# Side-chain changes in a minibinder against a GNAT family acetyltransferase

The target was an acetyltransferase (GNAT) family protein.

Target sequence: MTTTRGEDGNRDKSKGSGRGDGYAIDTDPGRLDVGLVHHWLSTDAFWALGRSRATVERSIGGSLNFGVYGPDGGQVAYARVVTDRATFAWLCDVYVAPAHRGRGLGARLATAVRDHLAPYELKRTMLATVDAHELYAKVGFVPVPDPELLMILSSER

Starting binder sequence: SFKEEERRLLRVIQDIAKGGTGKVSPEQAAELARLVEALEKMEPDPSFKHSEVYEGAKYLLRKAAQ

Predicted structure:
């Protein structure tokens, strides 16, 4: 289960020339800074506190992964999509590093996810969020029409 | 209200995360415990105990007890 860390409250001033700001989005899992992603999620993502390195590695291996890379090539954000690339996707673990927040990266990342998935013509792409509804609404997400259709089974720990 | 206390709980969790989850002060642990207890006493929908906010609070309380 996931939500978003790194709220984008400011307009992205580089929208008209966004590719010129030095940020790049890439789905190559070989480019991911796995240790950094683990650090972010296990220590600063309230939905993933304490997540083990092994769990993060397994989740990366089973998912479509998006990294955002800054001007120096360092990773500054992450998103994970669980999908069969045919019928369904779940967007989760969206995180923007604190020093890079307020620049529209969250919305840009969510848009890149939507656009990457578009050729698959999935019936639905879903996510859960506590506090980023406006960000995802800008991308085209809407609340589920009947939340009672969603059920949860949790592991005991 | 339940919503107001839940937002406070989330804020406390996020503040602790910023300081590193290995450092839950006694004051933070007491606040987490108080907020969880208050929310539970409001007899929320059973799904609350499956929420990420509740699970995050529970994790931090375990860390504080170690």

All structures and binding outcomes described here were computed, and none was measured in an experiment.

## 1. His50 to Trp

Weaker binding was computed when the binder's His50 was changed to Trp. In the starting design, which served as the first template, this loop histidine lay against the target's Ile152 and Ser154 and formed a hydrogen bond with the serine. The variant could not be placed reliably on the target, so it is only an inference that the larger indole spoiled this arrangement.

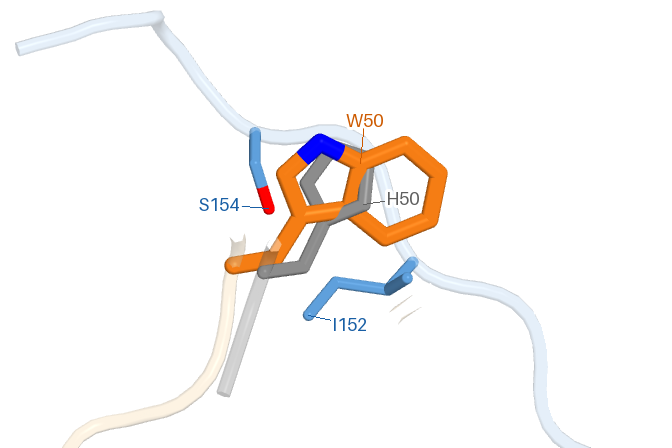
His50 to Trp is shown with the old side chain in gray, the new one in orange, and the target's Ile152 and Ser154 in blue. Throughout, dashed lines are the polar contacts of just the one model drawn; the text follows the consensus of the predictions, so the two can differ.

## 2. Leu60 to Tyr

In the Leu60 to Tyr variant, the predicted association with the target was weaker than in the template. Leu60, in the binder's third helix, had made an aliphatic contact with the target's Leu49. A longer, rigid phenol may have fitted there poorly, although no dependable bound structure emerged to show it. Leucine was retained.

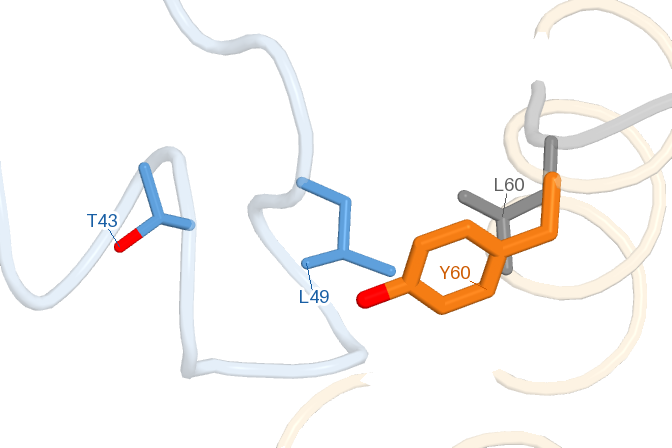
Leu60 to Tyr is shown beside the target's Thr43 and Leu49.

## 3. Glu52 to Val and Glu55 to Thr

With Glu52 to Val and Glu55 to Thr, the binder was expected to bind far less tightly. Glu52 had rested against the target's Met1, Phe46 and Trp47, whereas Glu55 only grazed its Ser154. Both replacements are branched at the beta carbon and may have strained helix 3, but the variant's position was uncertain and their effects could not be separated. Neither was kept.

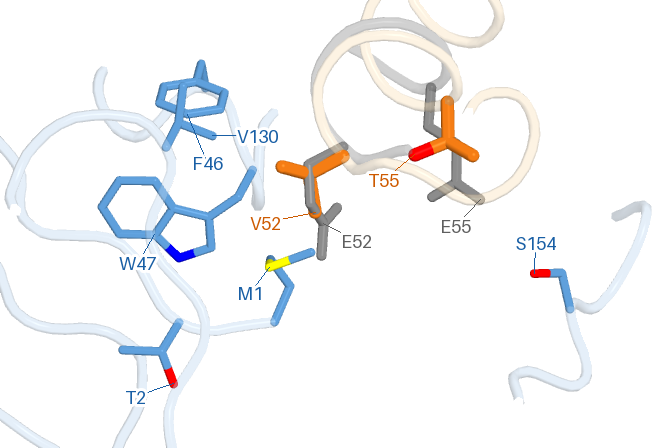
Glu52 to Val and Glu55 to Thr are shown with target residues including Met1, Phe46, Trp47 and Ser154.

## 4. His50 to Leu and Glu52 to Trp

In the presence of His50 to Leu and Glu52 to Trp, modelled binding appeared diminished, and the template stood. A leucine side chain cannot form a hydrogen bond with the target's Ser154, and tryptophan may have crowded the target's Met1, Phe46 and Trp47. Without a credible model of the complex, either explanation remained possible.

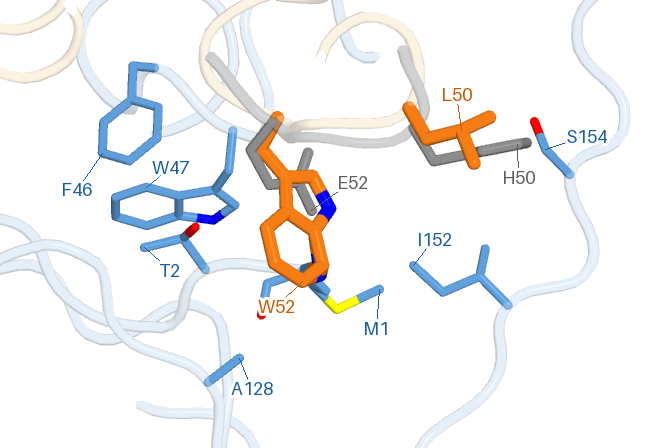
His50 to Leu and Glu52 to Trp are shown with target residues including Met1, Phe46, Trp47, Ile152 and Ser154.

## 5. Ile13 to Phe and Ala17 to His

The calculation for Ile13 to Phe with Ala17 to His gave weaker binding. In the binder's first helix, Ile13 had leaned on the target's Phe46, while Ala17 only just reached its Thr43, Asp44 and Leu49. Two rings a helical turn apart may have been too bulky, though no clear binding mode was found. The pair was dropped.

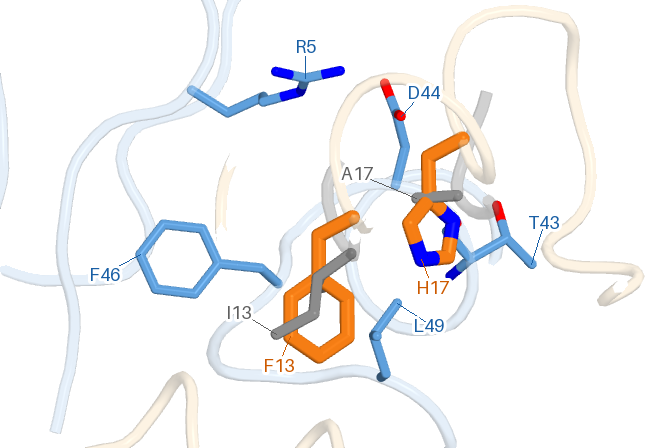
Ile13 to Phe and Ala17 to His are overlaid on the template's pose, near the target's Arg5, Thr43, Asp44, Phe46 and Leu49.

## 6. His50 to Lys and Glu55 to Ser

The variant carrying His50 to Lys and Glu55 to Ser was predicted to hold the target more weakly than the template did, and was set aside. A flexible, charged lysine may have been a poor substitute for the ring lying against the target's Ile152 and Ser154. Serine could also have loosened helix 3, but the bound geometry was too uncertain to decide.

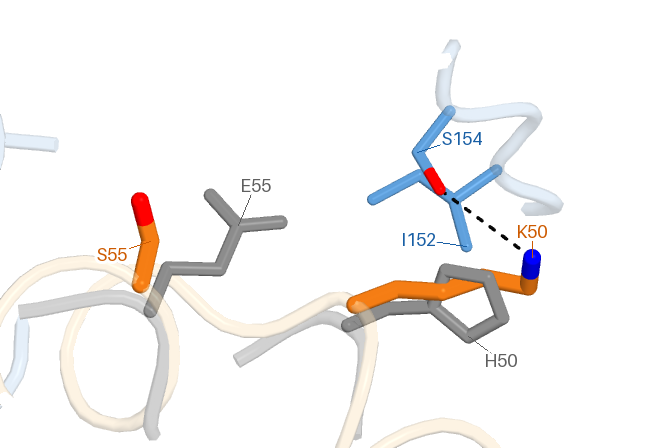
His50 to Lys and Glu55 to Ser are shown beside the target's Ile152 and Ser154.

## 7. Ala17 to Ile and Glu37 to Asp

With Ala17 to Ile and Glu37 to Asp, the binder was expected to bind more tightly. Where alanine had scarcely reached the surface, Ile17 settled against the target's Asp44, Phe46 and Leu49, while the binder's Ile13 and Glu52 lost their packing against that phenylalanine. Residue 37, in helix 2, had no lasting contact with the target before or after.

Better burial of a nonpolar patch by isoleucine was therefore the likelier cause, although the step did not isolate it. Both changes entered the template.

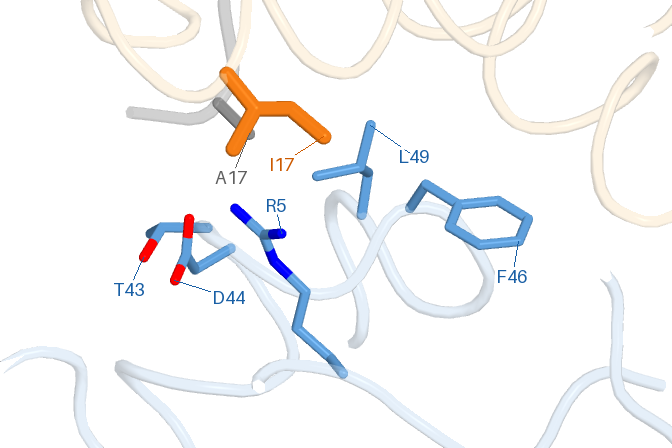
Ala17 to Ile is shown with the target's Arg5, Thr43, Asp44, Phe46 and Leu49.

## 8. Glu52 to Asp

In the presence of Glu52 to Asp, predicted binding appeared enhanced. Glutamate in the template had met the target's Met1 and Trp47, and aspartate kept both partners while recovering the contact with Phe46. Since the charge was unchanged, the gain suggested that a side chain shorter by one methylene fitted better beside the aromatic pair. This variant became the template.

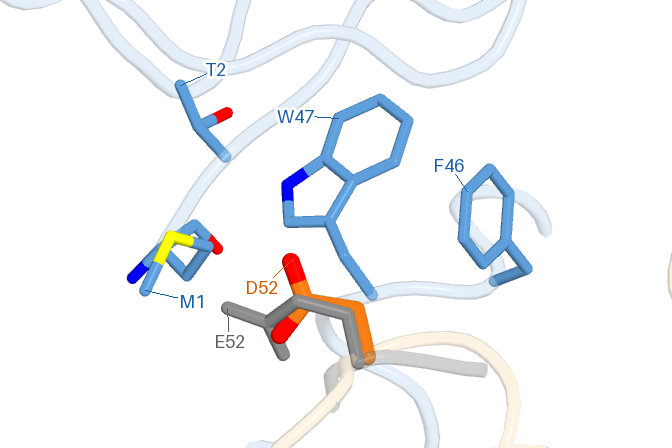
Glu52 to Asp is shown with the target's Met1, Thr2, Phe46 and Trp47.

## 9. Arg7 to Phe and Ser47 to Pro

Much weaker binding was computed for Arg7 to Phe with Ser47 to Pro, and neither was adopted. The binder's Arg7, in helix 1, and Ser47, in a loop, had made no persistent contact with the target, and the variant had no trustworthy placement. The contacts thus left the result unexplained, although proline might have reshaped the loop bearing His50.

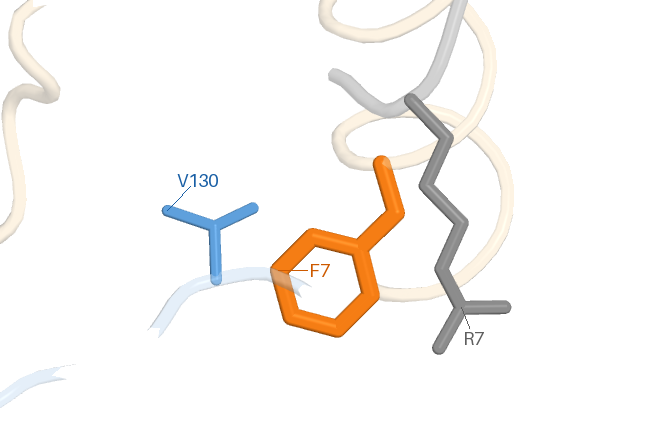
Arg7 to Phe is overlaid on the template's pose, near the target's Val130.

## 10. Gln14 to Lys and His50 to Trp

In the variant with Gln14 to Lys and His50 to Trp, the modelled association was weaker than in the template. Gln14, in helix 1, had brushed the target's Arg5, Phe46 and Asp131. Lysine formed a salt bridge with Asp131 but also brought its positive charge close to Arg5.

Trp50 still lay against the target's Ile152 but lost Ser154, hydrogen bond included, and the binder's Val53 gained a contact with the target's Val130. Given step 1, tryptophan was the more probable liability. Both changes were discarded.

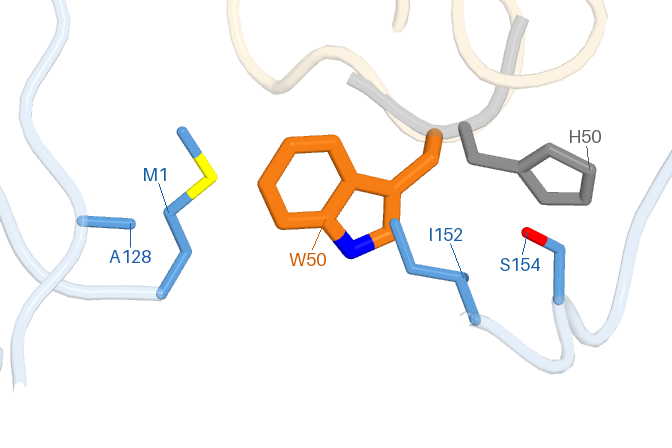
His50 to Trp is shown with the target's Met1, Ala128, Ile152 and Ser154.

## 11. Gln14 to Lys and Ala38 to Tyr

With Gln14 to Lys and Ala38 to Tyr, the binder was expected to bind about as tightly as before. Lys14 again paired with the target's Asp131 and now rested on its Phe46, while the binder's Val53 lost contact with that ring. Position 38, in helix 2, stayed out of the interface. Gains and losses may have cancelled, or the salt bridge may have only repaid the cost of desolvating its charges. The template was unchanged.

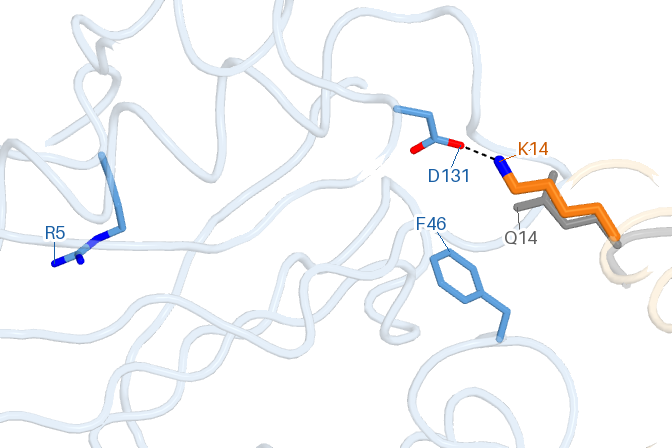
Gln14 to Lys is shown with the target's Arg5, Phe46 and Asp131.

## 12. His50 to Ser

In the presence of His50 to Ser, computed binding appeared essentially unaffected. Serine gave up the packing against the target's Ile152 and Ser154 but preserved a hydrogen bond to the latter, and the binder's Val53 again parted from the target's Phe46. Set beside the tryptophan variants, this suggested that the hydrogen bond mattered more than bulk. Histidine remained in the template.

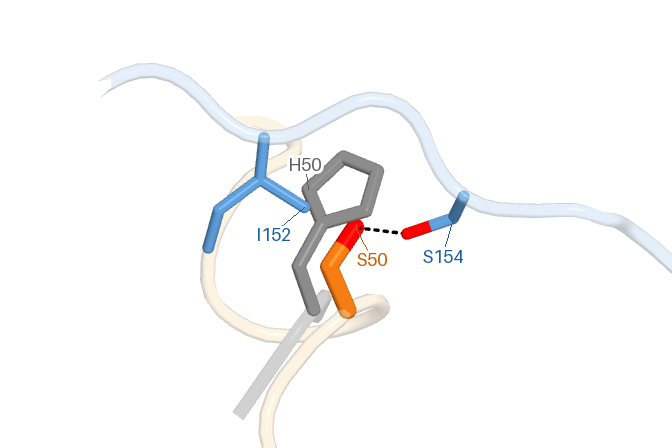
His50 to Ser is shown beside the target's Ile152 and Ser154.

## 13. Ile17 to Tyr and Leu60 to Met

The calculation for Ile17 to Tyr with Leu60 to Met gave far weaker binding, so both original residues stayed. Each had touched the target's Leu49, and Ile17 had also covered its Asp44 and Phe46. No reliable complex was obtained. Like histidine in step 5, tyrosine may have been the wrong shape for position 17, but neither ring was examined alone.

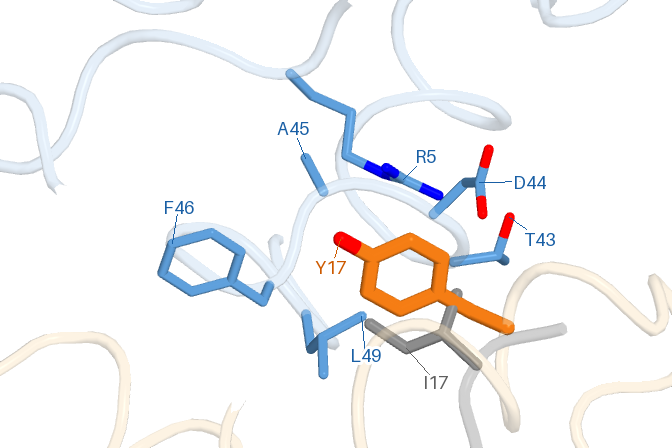
Ile17 to Tyr is shown with target residues including Asp44, Phe46 and Leu49.

## 14. Asp52 to Phe and Gly56 to Ala

The variant carrying Asp52 to Phe and Gly56 to Ala had a weaker predicted hold on the target than the template, and was not kept. Phe52 met the target's Phe46 and Trp47 but no longer its Met1. Gly56, also in helix 3, had lightly touched the target's Phe46 and Leu49. Alanine pressed on Phe46, and the binder's Val53 lost that contact. Added nonpolar bulk apparently rearranged the packing without improving it.

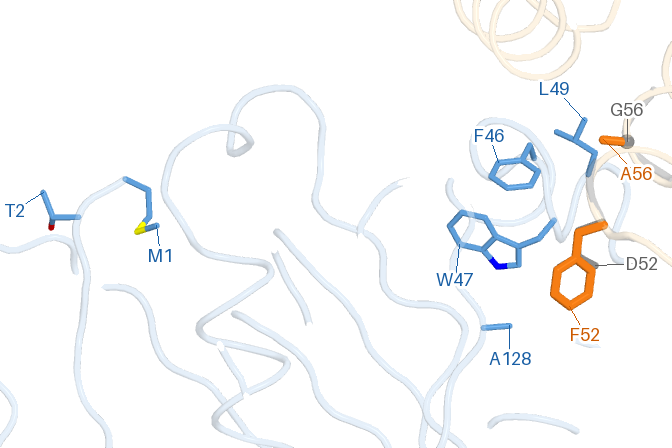
Asp52 to Phe and Gly56 to Ala are shown with target residues including Met1, Phe46, Trp47 and Leu49.

## 15. Ile13 to Trp

With Ile13 to Trp, the binder was expected to bind much less tightly. Ile13 made only glancing contact with the target's Phe46 in the template, so losing that contact would hardly account for so large an effect. The variant's orientation was unresolved, but the indole may have obstructed the interface or disturbed the binder's own helical packing. Isoleucine was retained.

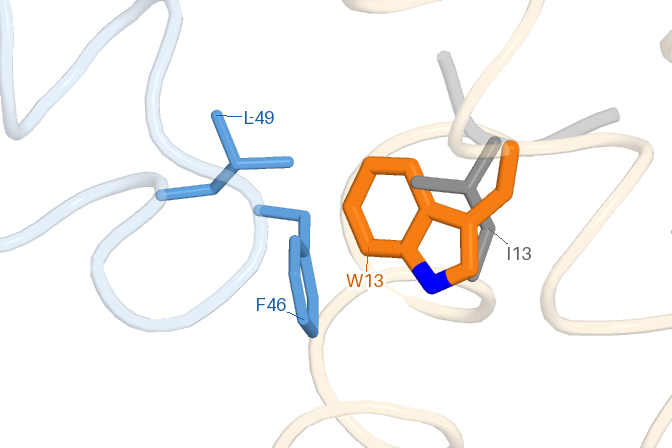
Ile13 to Trp is shown beside the target's Phe46 and Leu49.

## 16. Asp52 to Val

In the presence of Asp52 to Val, modelled binding appeared reduced. Of the target's Met1, Phe46 and Trp47, valine engaged only the tryptophan, and the neighbouring binder residue Val53 also lost Phe46. Valine is close to aspartate in size, which suggested that shortness alone was insufficient and that shape or charge also counted. Aspartate stayed.

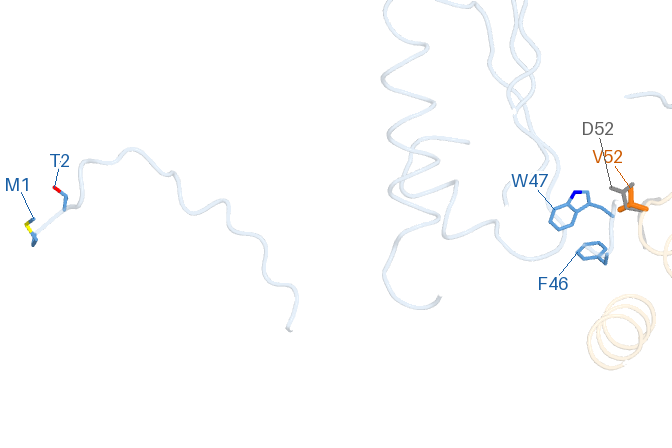
Asp52 to Val is shown with the target's Met1, Thr2, Phe46 and Trp47.

## 17. Asp52 to Asn and Glu55 to Leu

Far weaker binding was computed for Asp52 to Asn with Glu55 to Leu. Asparagine kept the target's Phe46 and Trp47 but lost its Met1, and the binder's Val53 came away from Phe46. Neither side chain at position 55 engaged the target steadily. These modest shifts did not fully explain the large decline. Removing two negative charges from helix 3 may have contributed, but neither change could be singled out, and neither was carried forward.

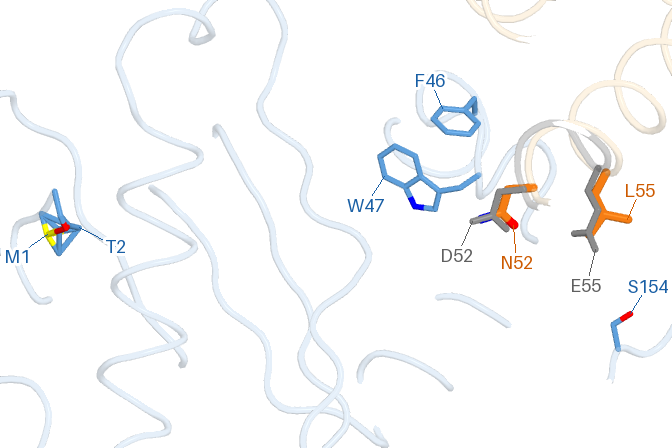
Asp52 to Asn and Glu55 to Leu are shown with the target's Met1, Thr2, Phe46, Trp47 and Ser154.

## The resulting design and the target's preferences

The best design was the template from step 8, which combined Ala17 to Ile, Glu37 to Asp and Glu52 to Asp. Its predicted binding was far better than that of the starting design, and its interface was modelled with moderate confidence.

Final binder sequence: SFKEEERRLLRVIQDIIKGGTGKVSPEQAAELARLVDALEKMEPDPSFKHSDVYEGAKYLLRKAAQ

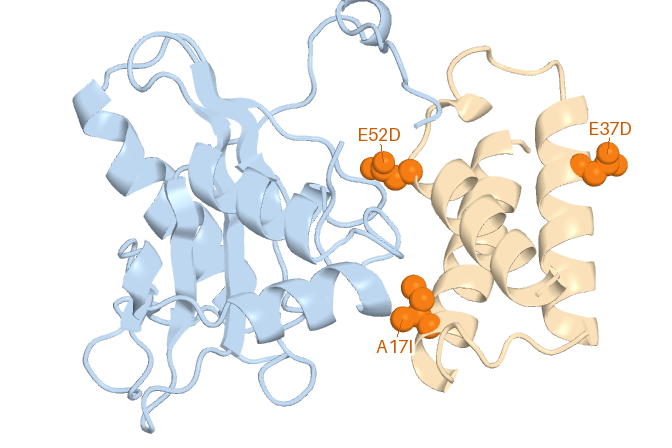
The whole final complex is shown with the target in pale blue, the binder in pale orange, and the side chains that differ from the start as orange spheres.

The predictions favored a binder that covered the target's Phe46 and Leu49 mainly with aliphatic side chains of moderate size. From helix 1, Leu10 met the target's Phe46 and Val130, and Ile17 its Asp44, Phe46 and Leu49. From helix 3, Val53 met the target's Phe46, Leu60 its Leu49, and the aromatic Tyr59 its Leu49 and Gly50. Binder positions 10, 53 and 59 were never varied, so their preferences remained unknown.

Two polar binder positions completed the interface. At position 52 the predictions favored a short acidic side chain reaching the target's Met1, Phe46 and Trp47 together. At position 50 they favored a compact hydrogen-bonding partner for the target's Ser154, with histidine and serine serving about equally.

The predictions argued against tryptophan at binder positions 13 and 50, tyrosine at 60 and valine at 52. Rings at 17, other uncharged residues at 52, replacement of Glu55, and Phe7 with Pro47 also fared poorly, although that evidence came only from paired changes.